An arginine projects from a helix of the anti-sigma factor antagonist from Micromonospora, at the edge of a surface made largely of alanine, valine and leucine. A 67-residue minibinder is modelled with two helices lying across this site. Every effect on binding described here comes from a structure prediction model, as do the structures, and none is measured in a laboratory.

Target sequence: MGSSGDRFHVAMSVSDHVVDLRAVGEIDIATVASFRAALWSAPARPVLRLDLSGVRLLSAAGVRALVAAHLRVRARGGELVLVDPDPVVARVLRATGLHRVLPVRESARELVTCAAA

Starting binder sequence: SALEEEIALLQYVLKNTQKTARRLKDDFDRNGGPESELRFIQFDRKFIEMHKAAIKELKEALAREQQ

Folding the sequences together gives this model.
């Protein structure tokens, strides 16, 4: 049985304009510290992309971390963009209204953007 | 301030979640539905409790900064 780190990890890739973070696993009270640490370790760039396609669970702790990260990234002059949330995670973003606050890109569904218009 | 912005955004999250949770619960009570909807209803309750606590914590922190 591994530590909370075994249930969750983040890979980072940095370019001149974008930081790409790929989160994999479950984001809950036990793992949210690792999630925050990854978000806070990202260097400032105009765009921080957070790929959620590997995230199977986004709890209230995770939503709070996203709110804090959104505000921090904006304060540093950037934009936090969420990418490819799995259907369970997408439901959480919709139920909380975060889909109206943070850009959400779905590579298979980028053509369906009417909810914001 | 940063704390004020965070509180406002979490309050927005809370209001949206409460609205969704109430609608889901009312629809389920009225019309029934699959077992998975019951799990969402319970998840929403825990979610709301967590965010209420987070907002209280941040408001206390804000009060300390303003002393």
């Amino acid at each position: 049985m591994g530590s909370s780190g075994d249930r969750f990890h983040v890979a980072m890739s940095v370019s001149d304009h974008v930081v790409d973070l790929r989160a994999v696993g479950e984001i809950d009270i036990a793992t949210v510290a690792s999630f925050r640490a990854a978000l806070w370790s990202a260097p400032a760039r105009p765009v921080l992309r957070l790929d959620l396609s590997g995230v199977r669970l986004l709890s209230a702790a995770g939503v709070r971390a996203l709110v804090a990260a959104h505000l921090r990234v904006r304060a540093r002059g950037g934009e936090l963009v969420l990418v490819d949330p799995d259907p369970v995670v997408a439901r959480v973003l919709r139920a909380t209204g975060l889909h109206r606050v943070l850009p959400v890109r779905e590579s298979a569904r980028e053509l369906v953007t009417c909810a914001a218009a | 301030s940063a704390l004020e912005e965070e509180i406002a955004l979490l309050q927005y999250v809370l209001k949206n979640t409460q609205k969704t949770a109430r609608r889901l619960k009312d629809d389920f009570d009225r019309n029934g539905g699959p077992e998975s909807e019951l799990r969402f209803i319970q998840f929403d309750r825990k979610f709301i409790e967590m965010h209420k606590a987070a907002i209280k914590e941040l408001k206390e922190a804000l009060a300390r900064e303003q002393q």

That arginine is the target's Arg64. The binder's first helix runs past it and over target Leu71, Val67 and the stretch from Ala95 to Val101. The second helix meets target Arg91, Val92, Thr96, Ala60, Val63 and Arg64. Each trial makes one mutation in the parent, meaning the best design so far.

Trial 1, E57W, replaces a glutamate on the binder's second helix that forms a salt bridge with target Arg64. The variant is predicted to be strongly affinity-lowering and is set aside. The model cannot place it on the target with confidence, plausibly because tryptophan removes the charge pairing and adds a bulky ring at a polar edge.

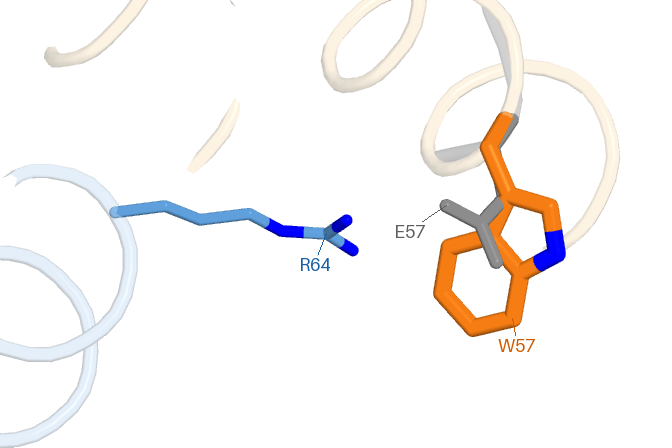
E57W laid onto the parent's pose beside target Arg64, with the old side chain gray, the new one orange and the target's residues blue. Throughout, dashed lines are the polar contacts of just the one model drawn; a bond that most other predictions lack is treated as absent in the text.

Trial 2, Y12W, is on the first helix, where binder Tyr12 rests against target Gly97 and Val101 and hydrogen-bonds to Arg100 and the Gly97 backbone. Think of it as a downgrade to predicted binding; the parent stays. Tryptophan lies against Gly97, Arg100 and Val101 but makes no hydrogen bond, which suggests that aromatic surface cannot replace the tyrosine hydroxyl.

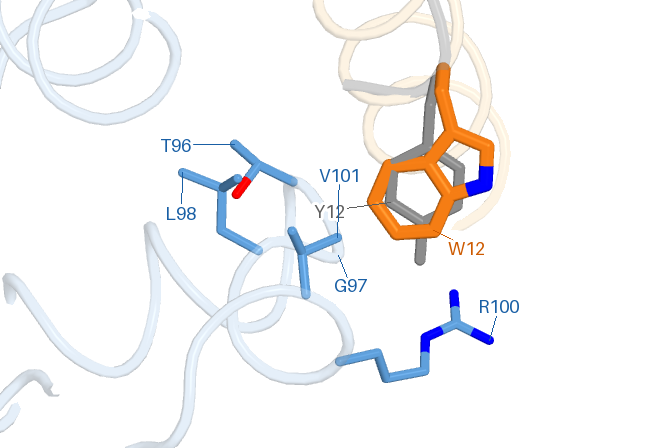
Y12W with target Thr96, Gly97, Leu98, Arg100 and Val101.

Trial 3, L9Y, changes a first-helix leucine nestled among target Val67, Leu71 and Val101. In modelled binding the variant falls far short of the parent, so Leu9 remains. No reliable pose emerges. A space bounded by aliphatic side chains probably has little room for a long, rigid ring and little to offer its hydroxyl.

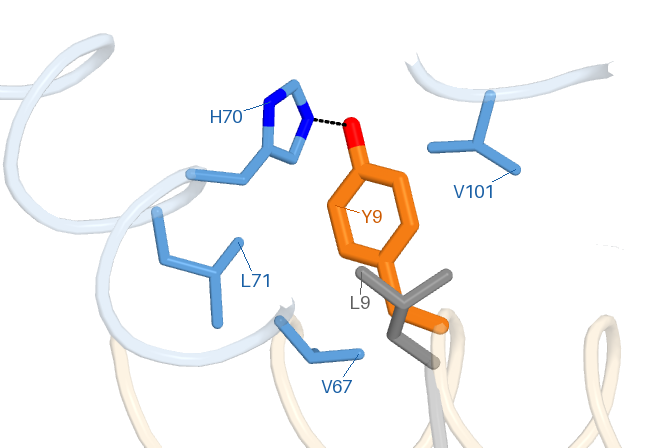
L9Y with target Val67, His70, Leu71 and Val101.

Trial 4, Y12L, puts an aliphatic side chain in place of the binder tyrosine that bonds to target Gly97 and Arg100. Predicted binding is weaker, and the mutation is dropped. Leucine only grazes target Thr96 and Val101. Binder Asn16 gains a hydrogen bond to the Thr96 backbone, apparently too little to offset the lost tyrosine contacts.

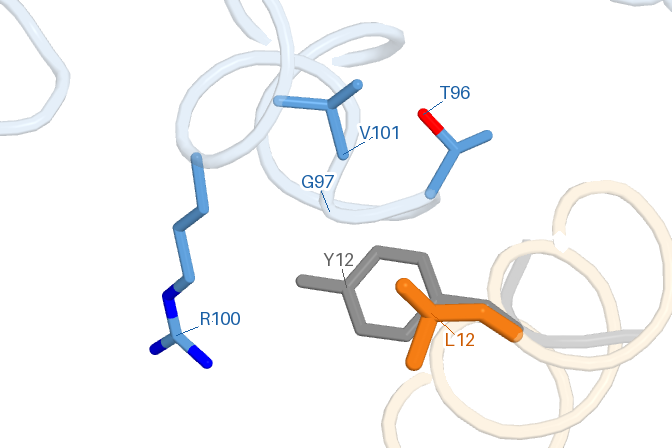
Y12L with target Thr96, Gly97, Arg100 and Val101.

Trial 5, V13Q, alters a first-helix valine that sits against target Thr96 and Leu98. The model marks it as sharply affinity-lowering, and the parent is kept. The variant has no dependable placement. Glutamine is longer and more polar than valine, and it may force an amide into a close, largely nonpolar contact.

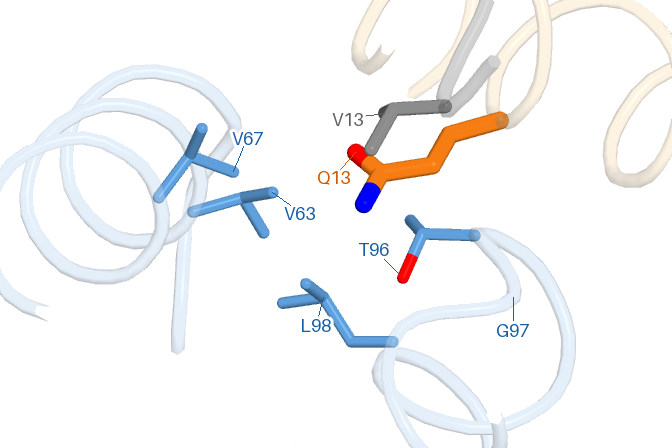
V13Q with target Val63, Val67, Thr96, Gly97 and Leu98.

Trial 6, Y12Q, exchanges the binder's ring against target Gly97 and Val101, along with its hydrogen-bonding hydroxyl, for a flexible amide. This is a computed downgrade to binding, so Tyr12 stays. Glutamine holds no lasting contact with the target. The ability to hydrogen-bond seems insufficient without the reach and rigidity of the ring.

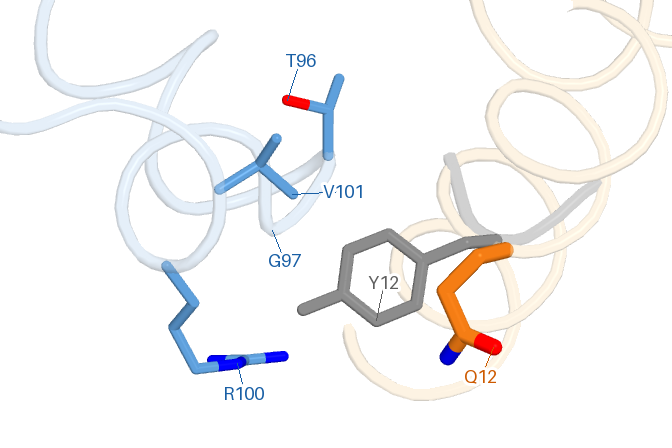
Y12Q with target Thr96, Gly97, Arg100 and Val101.

Trial 7, F43S, replaces a second-helix phenylalanine that leans on target Val92. The variant's predicted binding underperforms the parent's by a wide margin, and it goes no further. Its position on the target becomes uncertain. Serine likely leaves a gap over the valine, and losing the ring may also loosen the binder's own packing.

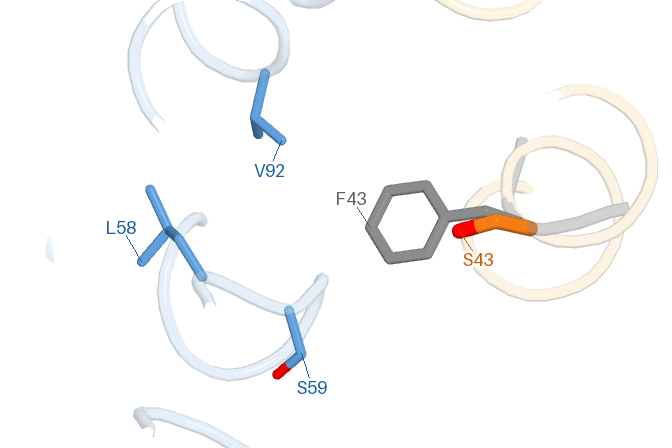
F43S laid onto the parent's pose, with target Leu58, Ser59 and Val92.

Trial 8, F47R, falls one turn along that helix, where binder Phe47 covers target Ala60, Val63 and Thr96. Binding is expected to be much weaker, and the parent is unchanged. The model finds no convincing arrangement for the complex. A likely cause is the burial of a long, positively charged side chain against residues that cannot balance its charge.

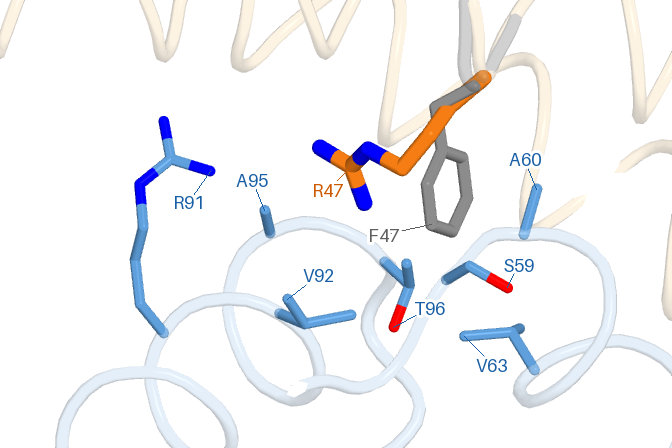
F47R laid onto the parent's pose, with target Ser59, Ala60, Val63, Arg91, Val92, Ala95 and Thr96.

Trial 9, T20I, changes a first-helix threonine that touches target Ala95 and hydrogen-bonds to its backbone. The variant is computed to be affinity-lowering and is not kept. Isoleucine still touches Ala95, but the hydrogen bond is gone. Since both side chains are beta-branched, the hydroxyl is probably the difference that matters.

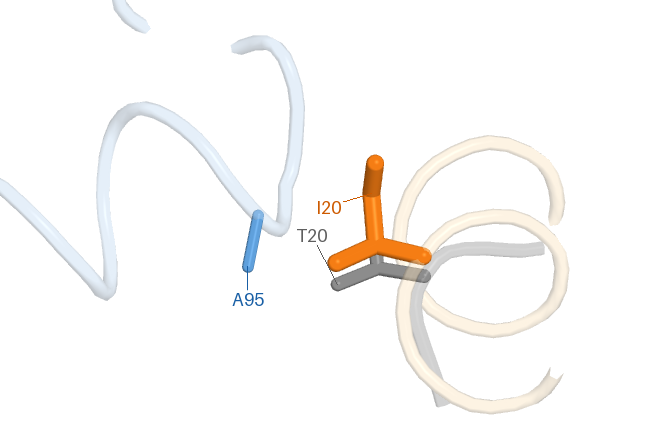
T20I with target Ala95.

Trial 10, Y12S, keeps a hydroxyl but removes the ring with which binder Tyr12 reaches target Gly97, Arg100 and Val101. Count it as a step down in predicted binding, leaving the parent in place. Serine merely brushes target Thr96, its hydroxyl presumably too close to the binder's backbone to reach the old partners. Together with tryptophan, leucine and glutamine, it suggests that this position uses ring and hydroxyl in combination.

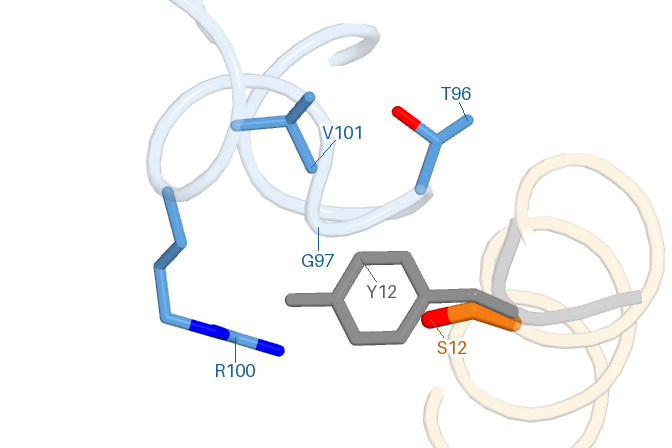
Y12S with target Thr96, Gly97, Arg100 and Val101.

Trial 11, E6W, replaces a first-helix glutamate that lies against target Leu71. Modelled binding trails far behind the parent's, so Glu6 is retained. The variant cannot be positioned with any certainty. Although a leucine neighbour might seem to suit tryptophan, the ring may be too large here, and it removes a negative charge near target Arg64.

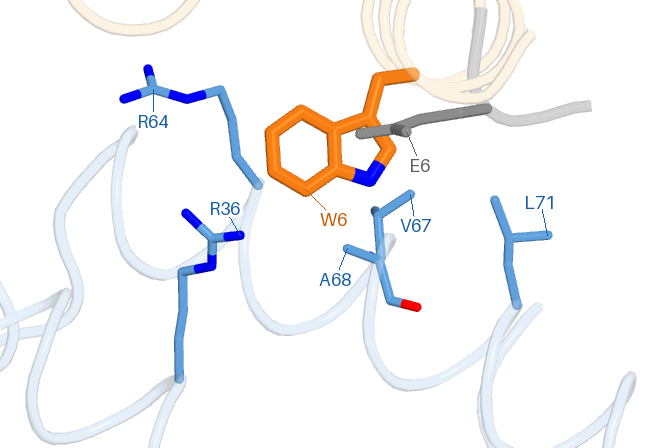
E6W with target Arg36, Arg64, Val67, Ala68 and Leu71.

Trial 12, M50D, swaps a second-helix methionine resting on target Ala60 for a short acidic residue. Predicted binding is much stronger, and this variant becomes the parent. Asp50 makes only glancing contact with Ala60, so the contacts do not explain the gain. One possibility is that added negative charge suits a site bordered by arginines.

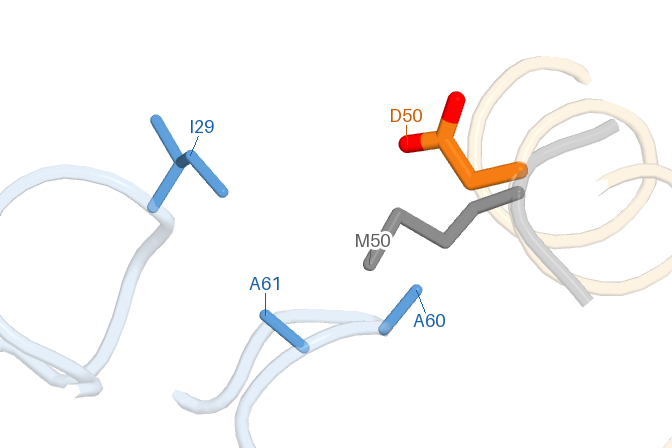
M50D with target Ile29, Ala60 and Ala61.

Trial 13, F47H, changes the binder phenylalanine that, in the new parent, contacts target Ser59, Ala60, Val63 and Thr96. The variant is predicted to be affinity-enhancing, and F47H is carried forward with M50D. His47 stays against Ser59 and Ala60 and hydrogen-bonds to the backbone of target Leu58 and Ala60, giving up Val63 and Thr96. Elsewhere, binder Asp50 settles onto Ala60, while binder Glu6 leaves target Leu71. Histidine probably fits because it keeps a compact, flat ring while offering polar atoms to the backbone where a target loop enters a helix. Unlike arginine, it can do so uncharged.

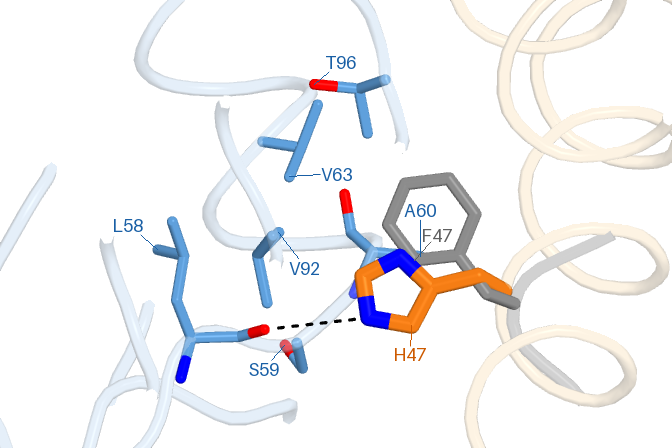
F47H with target Leu58, Ser59, Ala60, Val63, Val92 and Thr96.

Trial 14, H51Y, enlarges a second-helix histidine that sits on target Ala60 and Val63. Think of it as roughly neutral for predicted binding; the parent keeps His51. Tyrosine preserves those contacts and extends to target Thr96, and binder Glu6 returns to target Leu71. However, binder His47 loses its hydrogen bond to the backbone of target Leu58, so the gains and the loss may cancel.

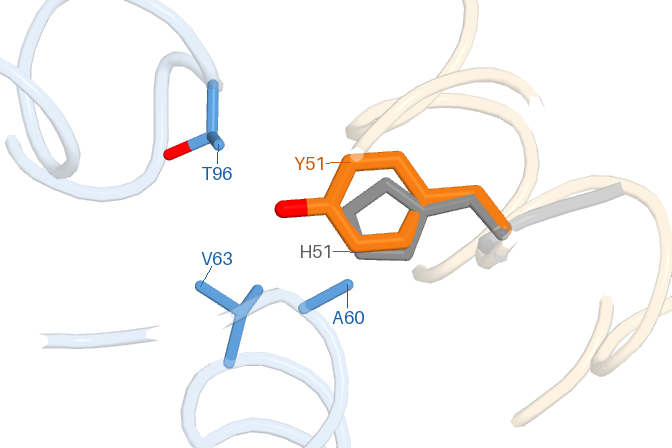
H51Y with target Ala60, Val63 and Thr96.

Trial 15, L24D, places an acid on the first helix where binder Leu24 only skims target Arg91. The variant underperforms the parent in computed binding and is set aside. Asp24 does form a salt bridge with Arg91, so the contacts alone do not account for the result. An exposed ion pair may be worth less than leucine's contribution to the binder's helix and internal packing.

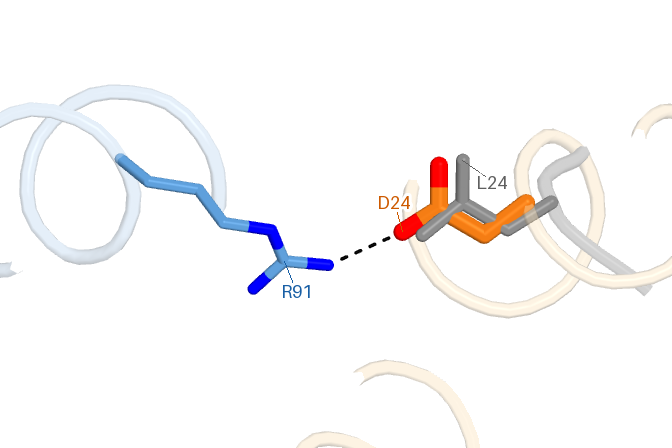
L24D with target Arg91.

Trial 16, L58Y, changes the binder's own Leu58, a second-helix residue in faint contact with target Arg64. Predicted binding is about the same, and the parent stands. Tyrosine finds no consistent partner on the target, but the contacts around Arg64 rearrange. Binder Glu6 and Glu57 lose their salt bridges to it, while binder Asp50 gains one and His51 adds a hydrogen bond. Glu6 also regains target Leu71. The arginine appears able to exchange polar partners at little net cost.

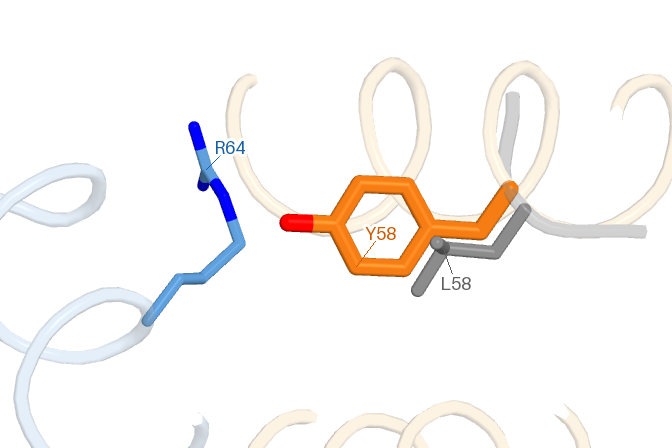
Binder mutation L58Y with target Arg64.

The best design of the series carries M50D and F47H. It ranks far above the starting design in predicted binding, and its interface is modelled with confidence.

Final binder sequence: SALEEEIALLQYVLKNTQKTARRLKDDFDRNGGPESELRFIQFDRKHIEDHKAAIKELKEALAREQQ

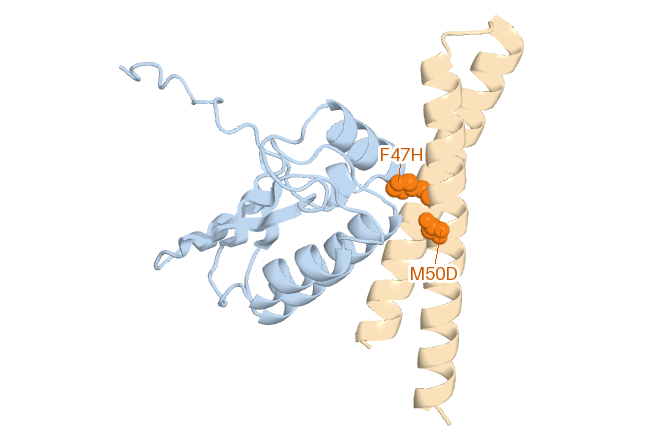
The whole final complex, with the target pale blue, the binder pale orange and the side chains changed by M50D and F47H as orange spheres.

The predictions favor a binder that covers the target's nonpolar surface with closely fitted side chains. On the first helix, Leu9 meets target Val67, Leu71 and Val101, and Val13 meets target Val63, Thr96 and Leu98. On the second, Phe43 covers target Leu57 and Val92. Keep aliphatic residues at binder positions 9 and 13 and a large hydrophobic one at 43, bearing in mind that each has been compared with only one alternative.

Around that core, the predictions favor side chains that hydrogen-bond to the target's backbone: binder Tyr12 to Gly97, with a further bond to Arg100, Thr20 to Ala95, and His47 to target Leu58 and Ala60. They also strongly prefer aspartate to methionine at binder position 50. Acids line the rim of the final model, with binder Glu6 and Glu57 paired to target Arg64, Glu5 to target Arg74 and Asp44 to target Arg91, although L24D shows that another salt bridge need not improve predicted binding. Binder positions 51 and 58 accept tyrosine without clear benefit. The changes the predictions most disfavor are tryptophan in place of the glutamates at 6 and 57, tyrosine at 9, glutamine at 13, serine at 43 and arginine at 47.